User: The target is antibiotic biosynthesis monooxygenase from a Verrucomicrobiota bacterium.

Target sequence: MNPLLSQIRGQLPNETVPFGLLFQAKIIEGKRAAFIDAAHAAQEATEKEPGNIFYRFFWDAQDPLQYVLLEAWQDFGALVSHFETSHFSRFGEEVQSLREGSPTVEVLLDL

Starting minibinder: SADEEFYRRMFRLARRVARGDPEAVREIRRIIRELGRGGDPALVRFAERLLRALYVEATREKPDRKRIRLAVRFLAAMVYYLRERRMARLAQ

Folding the sequences together gives this model.
């Protein structure tokens, strides 16, 4: 299993609960426009996935290079399916050279 | 801009829920339902569940403050997105 999927799964009580994800990362100076293009393509493709509830990028209000990606998924299987799409792989490849390091992730559960 | 003001208003309302204010809960629930009218049922359901979860956590004896901060950010963003989707529907 993908290490990130394993990390997220470990924070879920089961595979059927809906959940939210918050990713944060910083964009390399001068790469903001390229990132915006990649993010828009990912949003358009991901919102068509039947298990996706929400998928949107935001900029931090105080740091124009810091982004936040908010996601909500019907269940863990929907996230696994997302990781298997070509648009997920393409986004990962496109942004690898645009970010400073790896994004952090936080999981939000429905209580 | 009007969009930024709406986001800030939603963030402040979500923070009031995080402080245990039931009036803020009723206000955000009303806004969620109005913005989602005629579309986006899964998003509305998740936003309402998140609102309820935030309030329940905020009123616990020992609230998890990290989960509260995360839920506040998420709720404000989701309500803002609901507004964007409503505006898109009205423009059609």
């Amino acid at each position: 299993m993908n290490p990130l999927l394993s990390q997220i799964r470990g924070q879920l009580p089961n595979e059927t609960v809906p959940f939210g994800l918050l990713f944060q990362a910083k964009i390399i100076e001068g790469k903001r426009a390229a990132f915006i293009d990649a993010a828009h393509a990912a949003q358009e493709a991901t919102e068509k996935e039947p298990g996706n509830i929400f998928y949107r990028f935001f900029w931090d209000a105080q740091d124009p290079l810091q982004y936040v990606l908010l996601e909500a998924w019907q269940d863990f299987g929907a996230l696994v399916s997302h990781f298997e799409t070509s648009h997920f792989s393409r986004f990962g490849e496109e942004v690898q050279s645009l970010r400073e390091g790896s994004p952090t992730v936080e999981v939000l559960l429905d209580l | 801009s009007a969009d930024e003001e709406f986001y800030r208003r939603m963030f402040r309302l979500a923070r009031r829920v995080a402080r245990g204010d039931p009036e803020a809960v009723r206000e955000i629930r009303r806004i969620i339902r109005e913005l989602g009218r005629g579309g986006d049922p899964a998003l509305v359901r998740f936003a309402e569940r998140l609102l309820r979860a935030l309030y329940v956590e905020a009123t616990r004896e020992k609230p998890d403050r990290k989960r509260i901060r995360l839920a506040v950010r998420f709720l404000a963003a989701m309500v803002y997105y609901l507004r964007e989707r409503r505006m898109a529907r009205l423009a059609q």

Expert: All structures and outcomes here are computed, so each verdict rests on a prediction of the interface rather than a measurement.

User: What does Glu57→Asp + Glu84→Asp do to the binder?

Expert: Predicted affinity decreases sharply from the starting design. Originally, binder Glu57 rests against target Leu111, and binder Glu84 forms a salt bridge with target Arg56. The variant has no reliable placement on the target. Aspartate keeps the charge but has less reach, which may matter at either site.

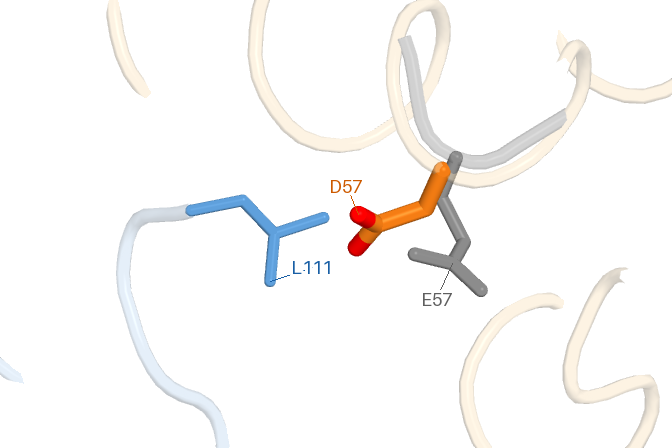
Glu57→Asp is overlaid on the earlier pose near target Leu111, with the old side chain gray, the new one orange and the target blue. Dashes in these pictures mark polar contacts in a single prediction; only those that persist from model to model count as bonds in the text.

User: What about Phe74→Ala?

Expert: This is predicted to diminish binding greatly. Phe74, on the binder's fourth helix, lies against target strand residues Gly20, Leu21, Leu70, Glu71 and Leu108. With alanine, no convincing complex emerges, probably because a methyl group leaves this largely nonpolar patch uncovered.

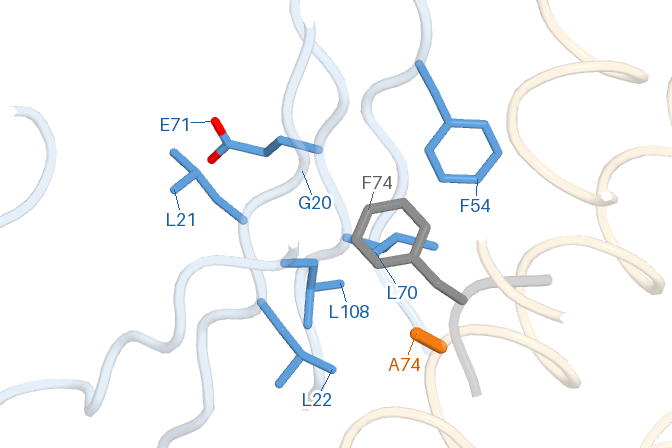
Phe74→Ala is shown with target residues including Gly20, Leu21, Leu70 and Leu108.

User: How does Pro41→Glu fare?

Expert: Predicted affinity is essentially unchanged. Neither side chain makes lasting contact with the target from this spot on the binder's third helix, which may explain the tolerance. The starting sequence remains the best design so far.

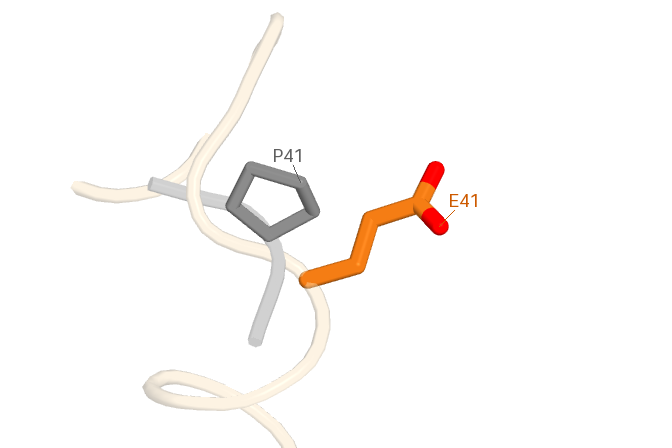
Pro41→Glu is shown with no target residue near enough to draw.

User: And Phe74→Leu + Tyr80→Phe?

Expert: There is a large decrease in predicted affinity, and the binder's position becomes uncertain. Binder Tyr80 has no consistent target partner, so suspicion falls on Phe74: leucine is hydrophobic but lacks the broad ring that covers the target's strands. The pair does not establish that, however.

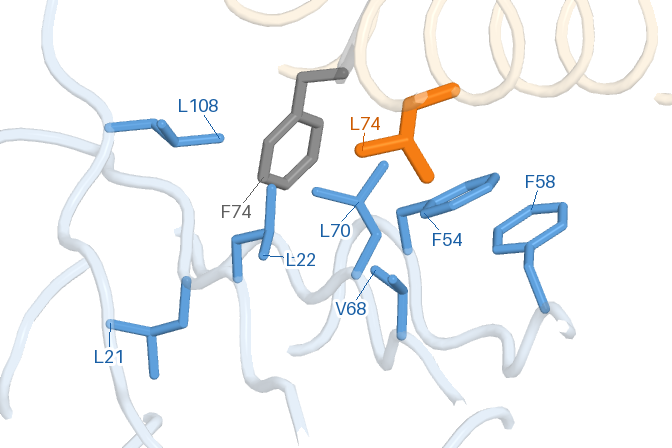
Phe74→Leu appears among target residues including Leu21, Leu22, Leu70 and Leu108.

User: What happens with Ala53→Ser + Arg73→Lys?

Expert: The pair is predicted to boost binding, and this becomes the best design so far. On the binder's third helix, Ala53 sits against target Leu111, whereas serine only grazes target Asp110. On the fourth, Lys73 brushes target Leu22, Gln24 and Leu70 as arginine does, but no longer Val68.

Elsewhere, binder Lys66 gains contact with target Glu106, while binder Arg49 leaves target Pro18, and binder Glu57 and Arg67 leave target Leu111. These shifts do not clearly explain the gain, and neither mutation can be credited alone.

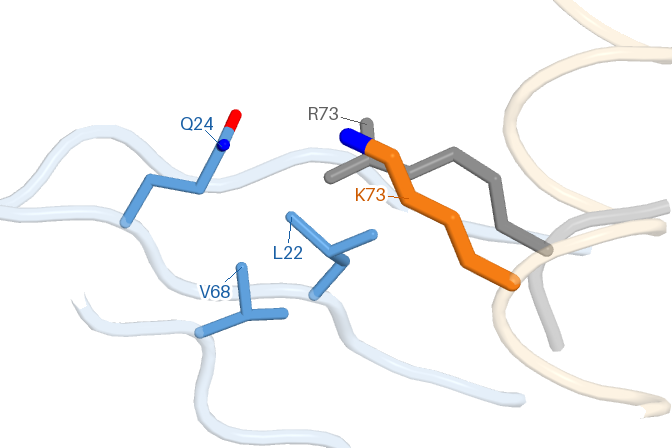
Arg73→Lys is shown beside target Leu22, Gln24 and Val68.

User: What does adding Glu84→Tyr do?

Expert: Predicted affinity increases greatly. This fourth-helix position gives up its salt bridge to target Arg56, and tyrosine finds no steady partner. Binder Arg67 regains target Leu111, while binder Lys66 loses target Glu106. The contacts leave the improvement unexplained, though the salt bridge is evidently dispensable. Tyr84 joins Ser53 and Lys73 in the best design so far.

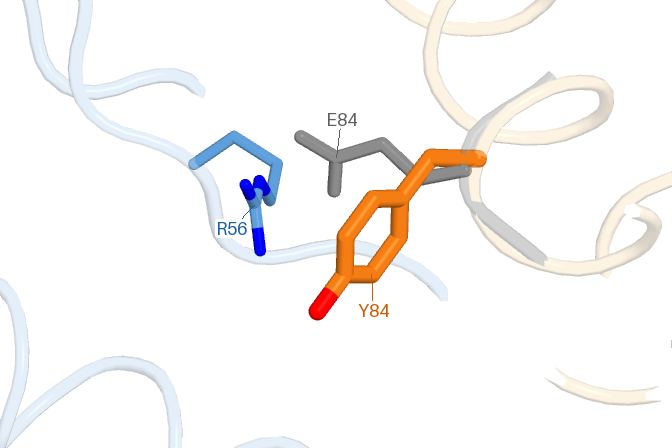
Glu84→Tyr is shown near target Arg56.

User: On that background, how does Lys73→Phe + Ala77→Trp do?

Expert: It is predicted to diminish binding severely, leaving no dependable bound arrangement. Beforehand, binder Lys73 only skims target Leu22 and Leu70, while binder Ala77 nestles against target Phe54 and Phe58. Tryptophan may be too bulky for that space, although the other mutation could contribute.

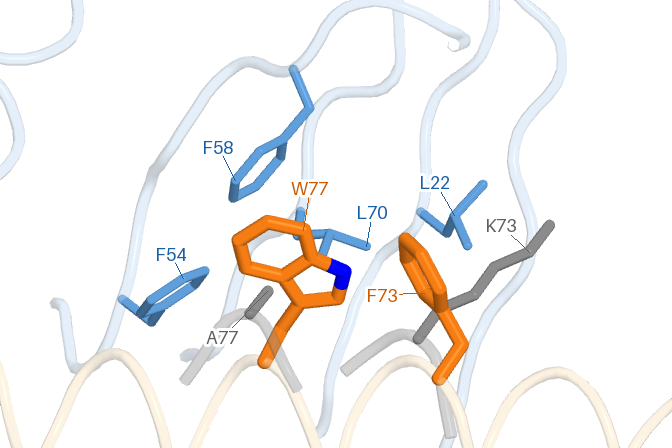
Lys73→Phe + Ala77→Trp appears with target Leu22, Phe54, Phe58 and Leu70.

User: What about Phe74→Ala + Met78→Val?

Expert: Predicted affinity falls steeply, and the binder cannot be placed with confidence. In the best design so far, Phe74 covers target Gly20, Leu21, Leu22, Leu70 and Leu108, and binder Met78 meets target Phe54. Losing the ring could be enough, given the earlier result for Phe74→Ala.

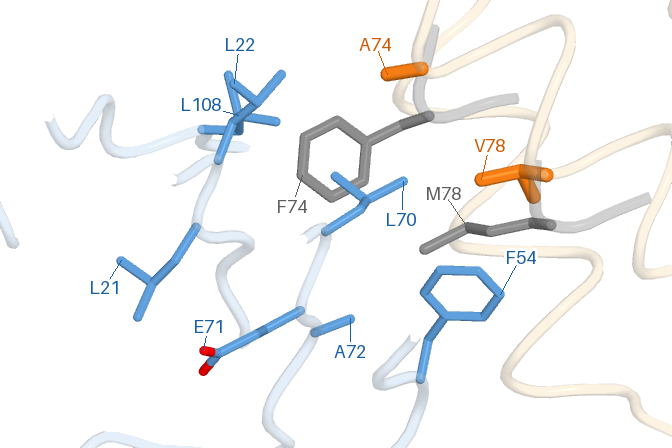
Phe74→Ala + Met78→Val is shown with target residues including Leu22, Phe54, Leu70 and Leu108.

User: And Met78→Val by itself?

Expert: Alone, it is also predicted to diminish binding greatly. Valine still touches target Phe54, but binder Phe46 loses target Pro18 and Phe19, and binder Arg67 loses target Leu111. Binder Arg49 picks up target Pro18, and binder Lys66 forms a salt bridge with target Glu106. A short, branched side chain may seat the helices less well than flexible methionine does.

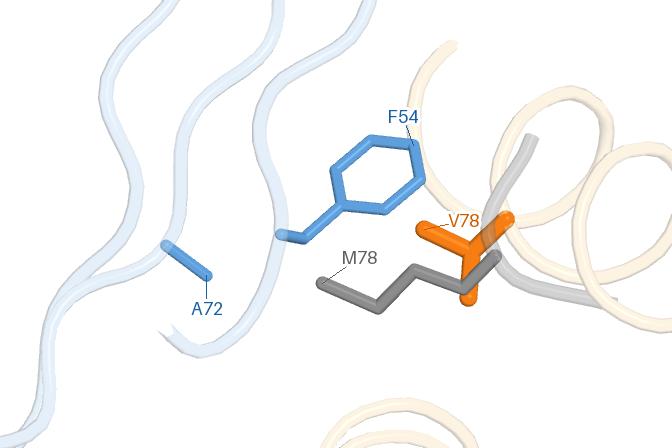
Met78→Val is shown beside target Phe54 and Ala72.

User: What comes of Leu43→Asn + Tyr81→Lys?

Expert: A large drop in predicted affinity follows, with no trustworthy model of the complex. Binder Leu43 normally lies against target Ile53 and Phe54. Binder Tyr81 rests on target Phe54 and Arg56 and hydrogen-bonds to target Glu47. Both mutations plausibly strip nonpolar cover from Phe54, and lysine might also repel Arg56.

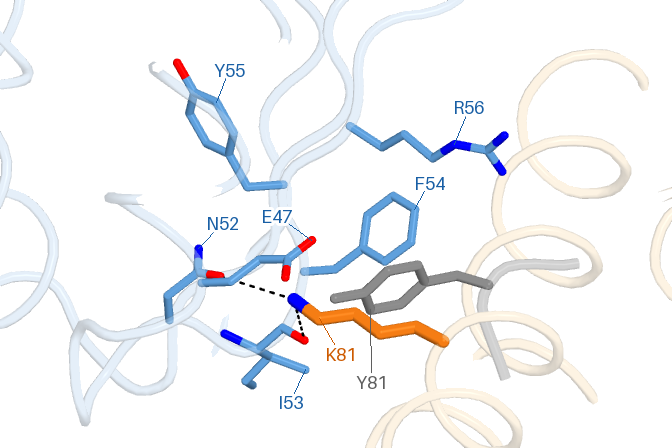
Tyr81→Lys appears with target residues including Glu47, Phe54 and Arg56.

User: How does Leu43→Glu compare with the best design so far?

Expert: Its predicted affinity is far lower. Leucine's contact with target Ile53 and Phe54 dwindles to a light touch on Ile53. Binder Ala77 also loses target Phe54, and binder Tyr81 loses its hydrogen bond to target Glu47. New links from binder Lys66 to target Glu106 and binder Phe74 to target Glu71 do not compensate. A charge probably suits this hydrophobic patch poorly.

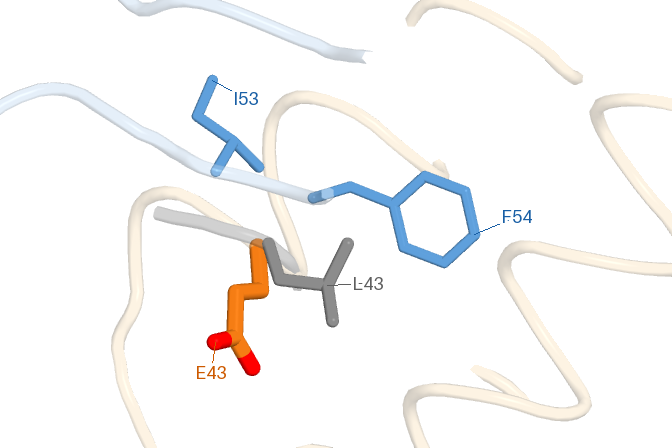
Leu43→Glu is shown next to target Ile53 and Phe54.

User: What does Ala42→Tyr + Phe74→His do?

Expert: Predicted binding is greatly diminished, and no clear docking position remains. Binder Ala42 only brushes target Ile53 and Gln74, so tyrosine adds bulk at the rim. Histidine keeps a ring at binder position 74, but a smaller, more polar one that may suit the target's leucines less well. Either could be responsible.

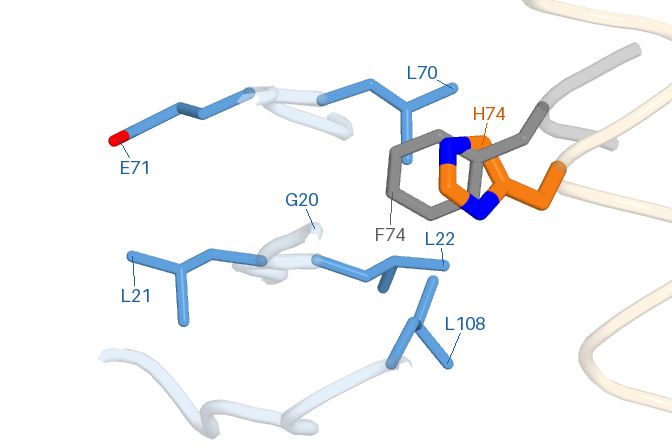
Phe74→His is shown with target Gly20, Leu21, Leu22, Leu70, Glu71 and Leu108.

User: And Ser53→Thr + Phe74→Val?

Expert: Predicted affinity decreases drastically, with the bound geometry unresolved. Binder Ser53 makes only glancing contact with target Leu111. The likelier cause is that valine cannot span the target's strands as binder Phe74 does, though threonine's effect is not isolated.

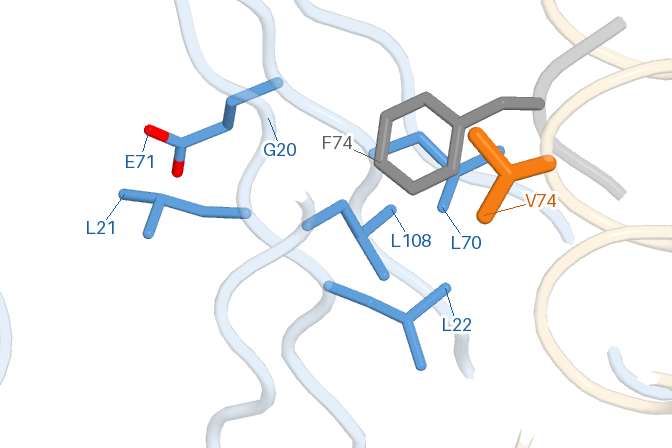
Phe74→Val appears among target residues including Gly20, Leu22, Leu70 and Leu108.

User: What is the effect of Asp40→Pro + Met78→Leu?

Expert: Together they are predicted to diminish binding markedly. Binder loop position 40 has no stable target contact before or after, and Leu78 still meets target Phe54. Binder Phe74 trades target Leu21 for Phe54, which binder Ala77 loses. Leucine's branching may disturb the fit, as valine's seems to, but proline could also strain the loop.

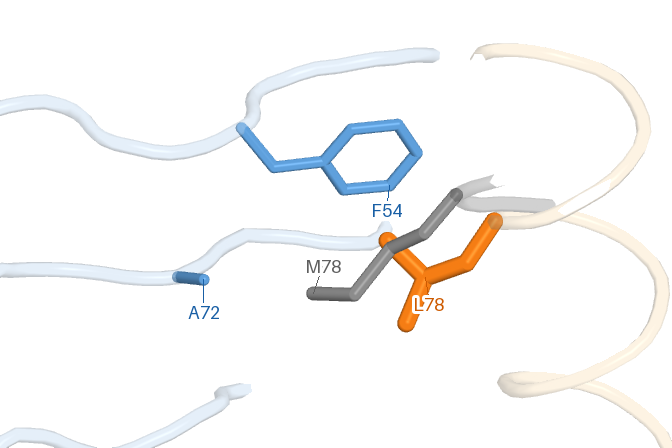
Met78→Leu is shown near target Phe54 and Ala72.

User: How about Leu70→Val + Phe74→Lys in the binder?

Expert: This variant has much lower predicted affinity and no credible bound position. Binder Leu70 ordinarily touches target Leu22, Glu106 and Leu108, sharing those leucines with binder Phe74, one helical turn away. Shortening one side chain and charging the other probably disrupts a continuous hydrophobic surface.

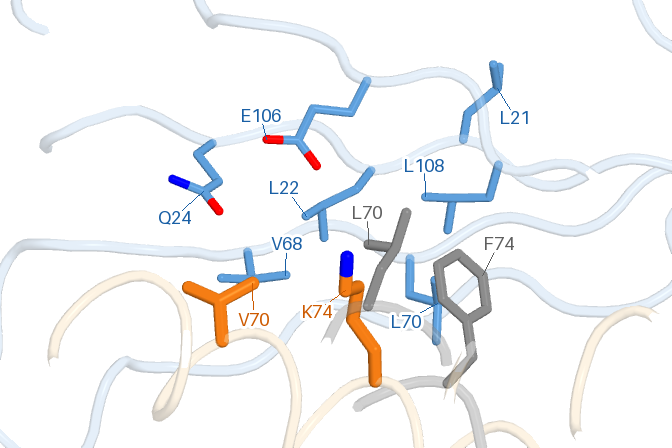
Binder Leu70→Val + Phe74→Lys is shown with target residues including Leu22, Leu70, Glu106 and Leu108.

User: What happens with Ala42→Tyr + Arg49→Lys?

Expert: Predicted affinity drops a long way, and the new contacts cannot be read reliably. Binder Arg49 normally lies against target Asp110 and forms a salt bridge with it. Lysine retains the charge but may not match that geometry. Alternatively, binder Tyr42 may crowd target Ile53 and Gln74, which alanine just grazes.

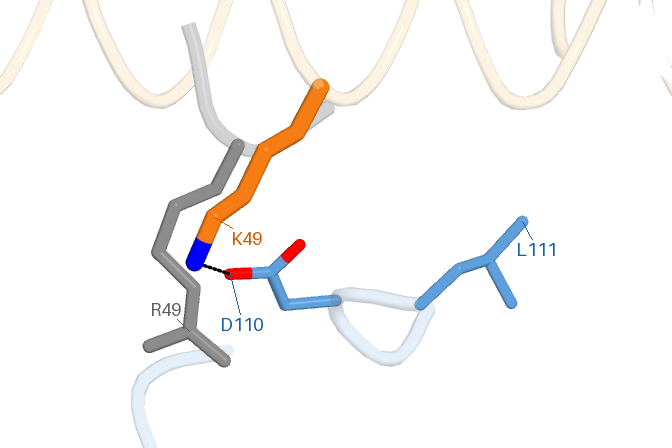
Arg49→Lys appears beside target Asp110 and Leu111.

User: What about Ala14→Leu?

Expert: Predicted binding stays about level, and the mutation is not carried forward. Neither alanine nor leucine consistently reaches the target from this site on the binder's first helix, so the extra bulk seems to add nothing to the interface.

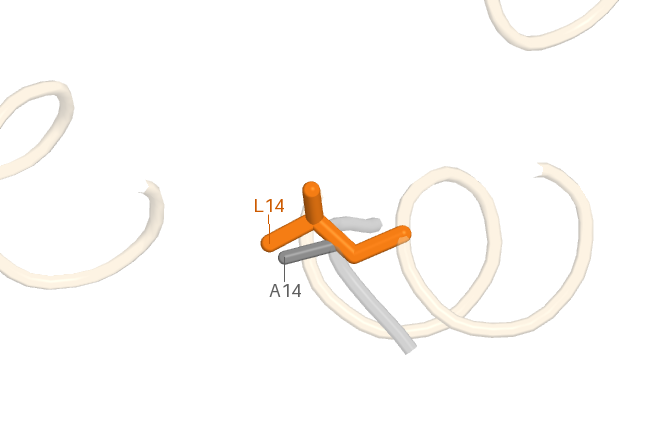
Ala14→Leu is shown with no target residue within drawing range.

User: And binder Leu70→Val on its own?

Expert: It is predicted to diminish binding heavily. Leucine reaches target Leu22, Glu106 and Leu108, whereas the valine variant has no well-defined placement. Hydrophobicity alone seems insufficient here: valine is shorter and also less favorable in a helix.

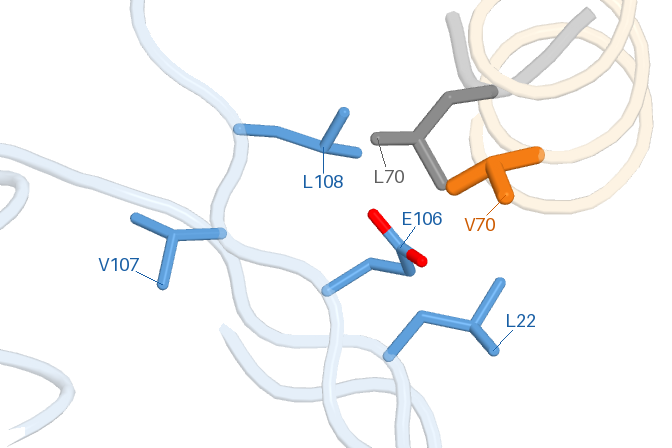
Binder Leu70→Val is shown with target Leu22, Glu106, Val107 and Leu108.

User: How does Phe46→Gln + Tyr81→Met fare?

Expert: Predicted affinity decreases greatly, and the modelled complex is unreliable. Phe46, on the binder's third helix, normally contacts target Pro18, Phe19, Ile53, Ala72 and Asp110. Polar glutamine probably replaces that ring poorly, while methionine lacks binder Tyr81's hydroxyl for target Glu47 and its ring for target Phe54 and Arg56. Their separate costs are unknown.

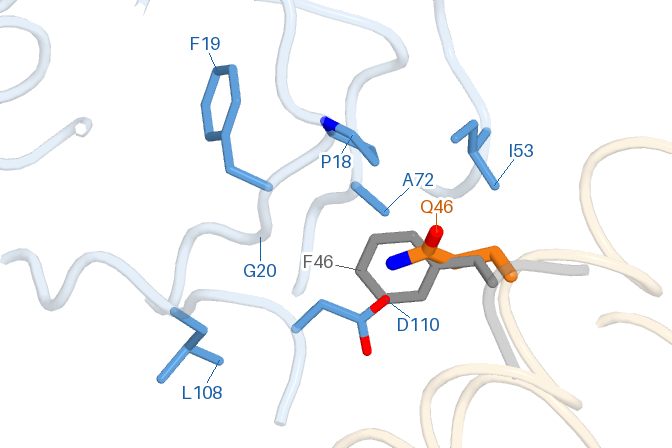
Phe46→Gln appears with target residues including Pro18, Phe19, Ile53, Ala72 and Asp110.

User: Which design comes out best overall?

Expert: It is the one carrying Ala53→Ser + Arg73→Lys + Glu84→Tyr, with a confidently modelled interface and far higher predicted affinity than the start.

Final sequence: SADEEFYRRMFRLARRVARGDPEAVREIRRIIRELGRGGDPALVRFAERLLRSLYVEATREKPDRKRIRLAVKFLAAMVYYLRYRRMARLAQ

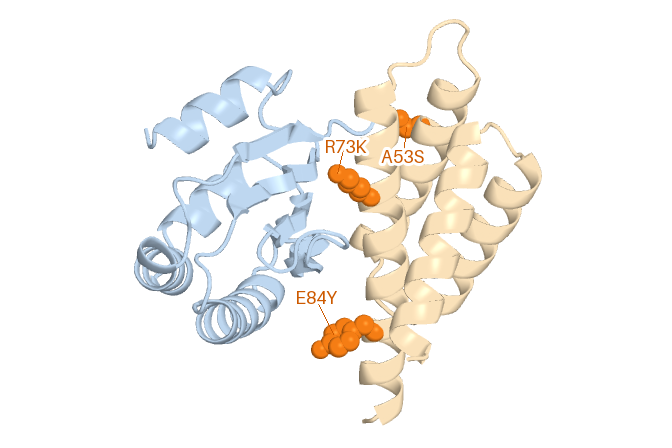
The final complex shows the target in pale blue and the binder in pale orange, with side chains that differ from the start as orange spheres.

User: What does this target want from a binder?

Expert: The predictions favor a closely fitted hydrophobic face on the binder's third and fourth helices. Single mutations give the firmest support: aromatic Phe74 and the full reach of Leu70 over the target's leucine-rich strands, flexible Met78 against target Phe54, and nonpolar Leu43 against target Ile53 and Phe54. Paired mutations suggest, less firmly, keeping the binder's aromatic Phe46 and Tyr81, a small Ala77, and Arg49 opposite target Asp110.

The predicted gains lie around that face, with tyrosine preferred to glutamate at binder position 84, and Ser53 and Lys73 favored as a pair. Within it, the predictions argue against smaller side chains, added charge, and even seemingly mild swaps to valine.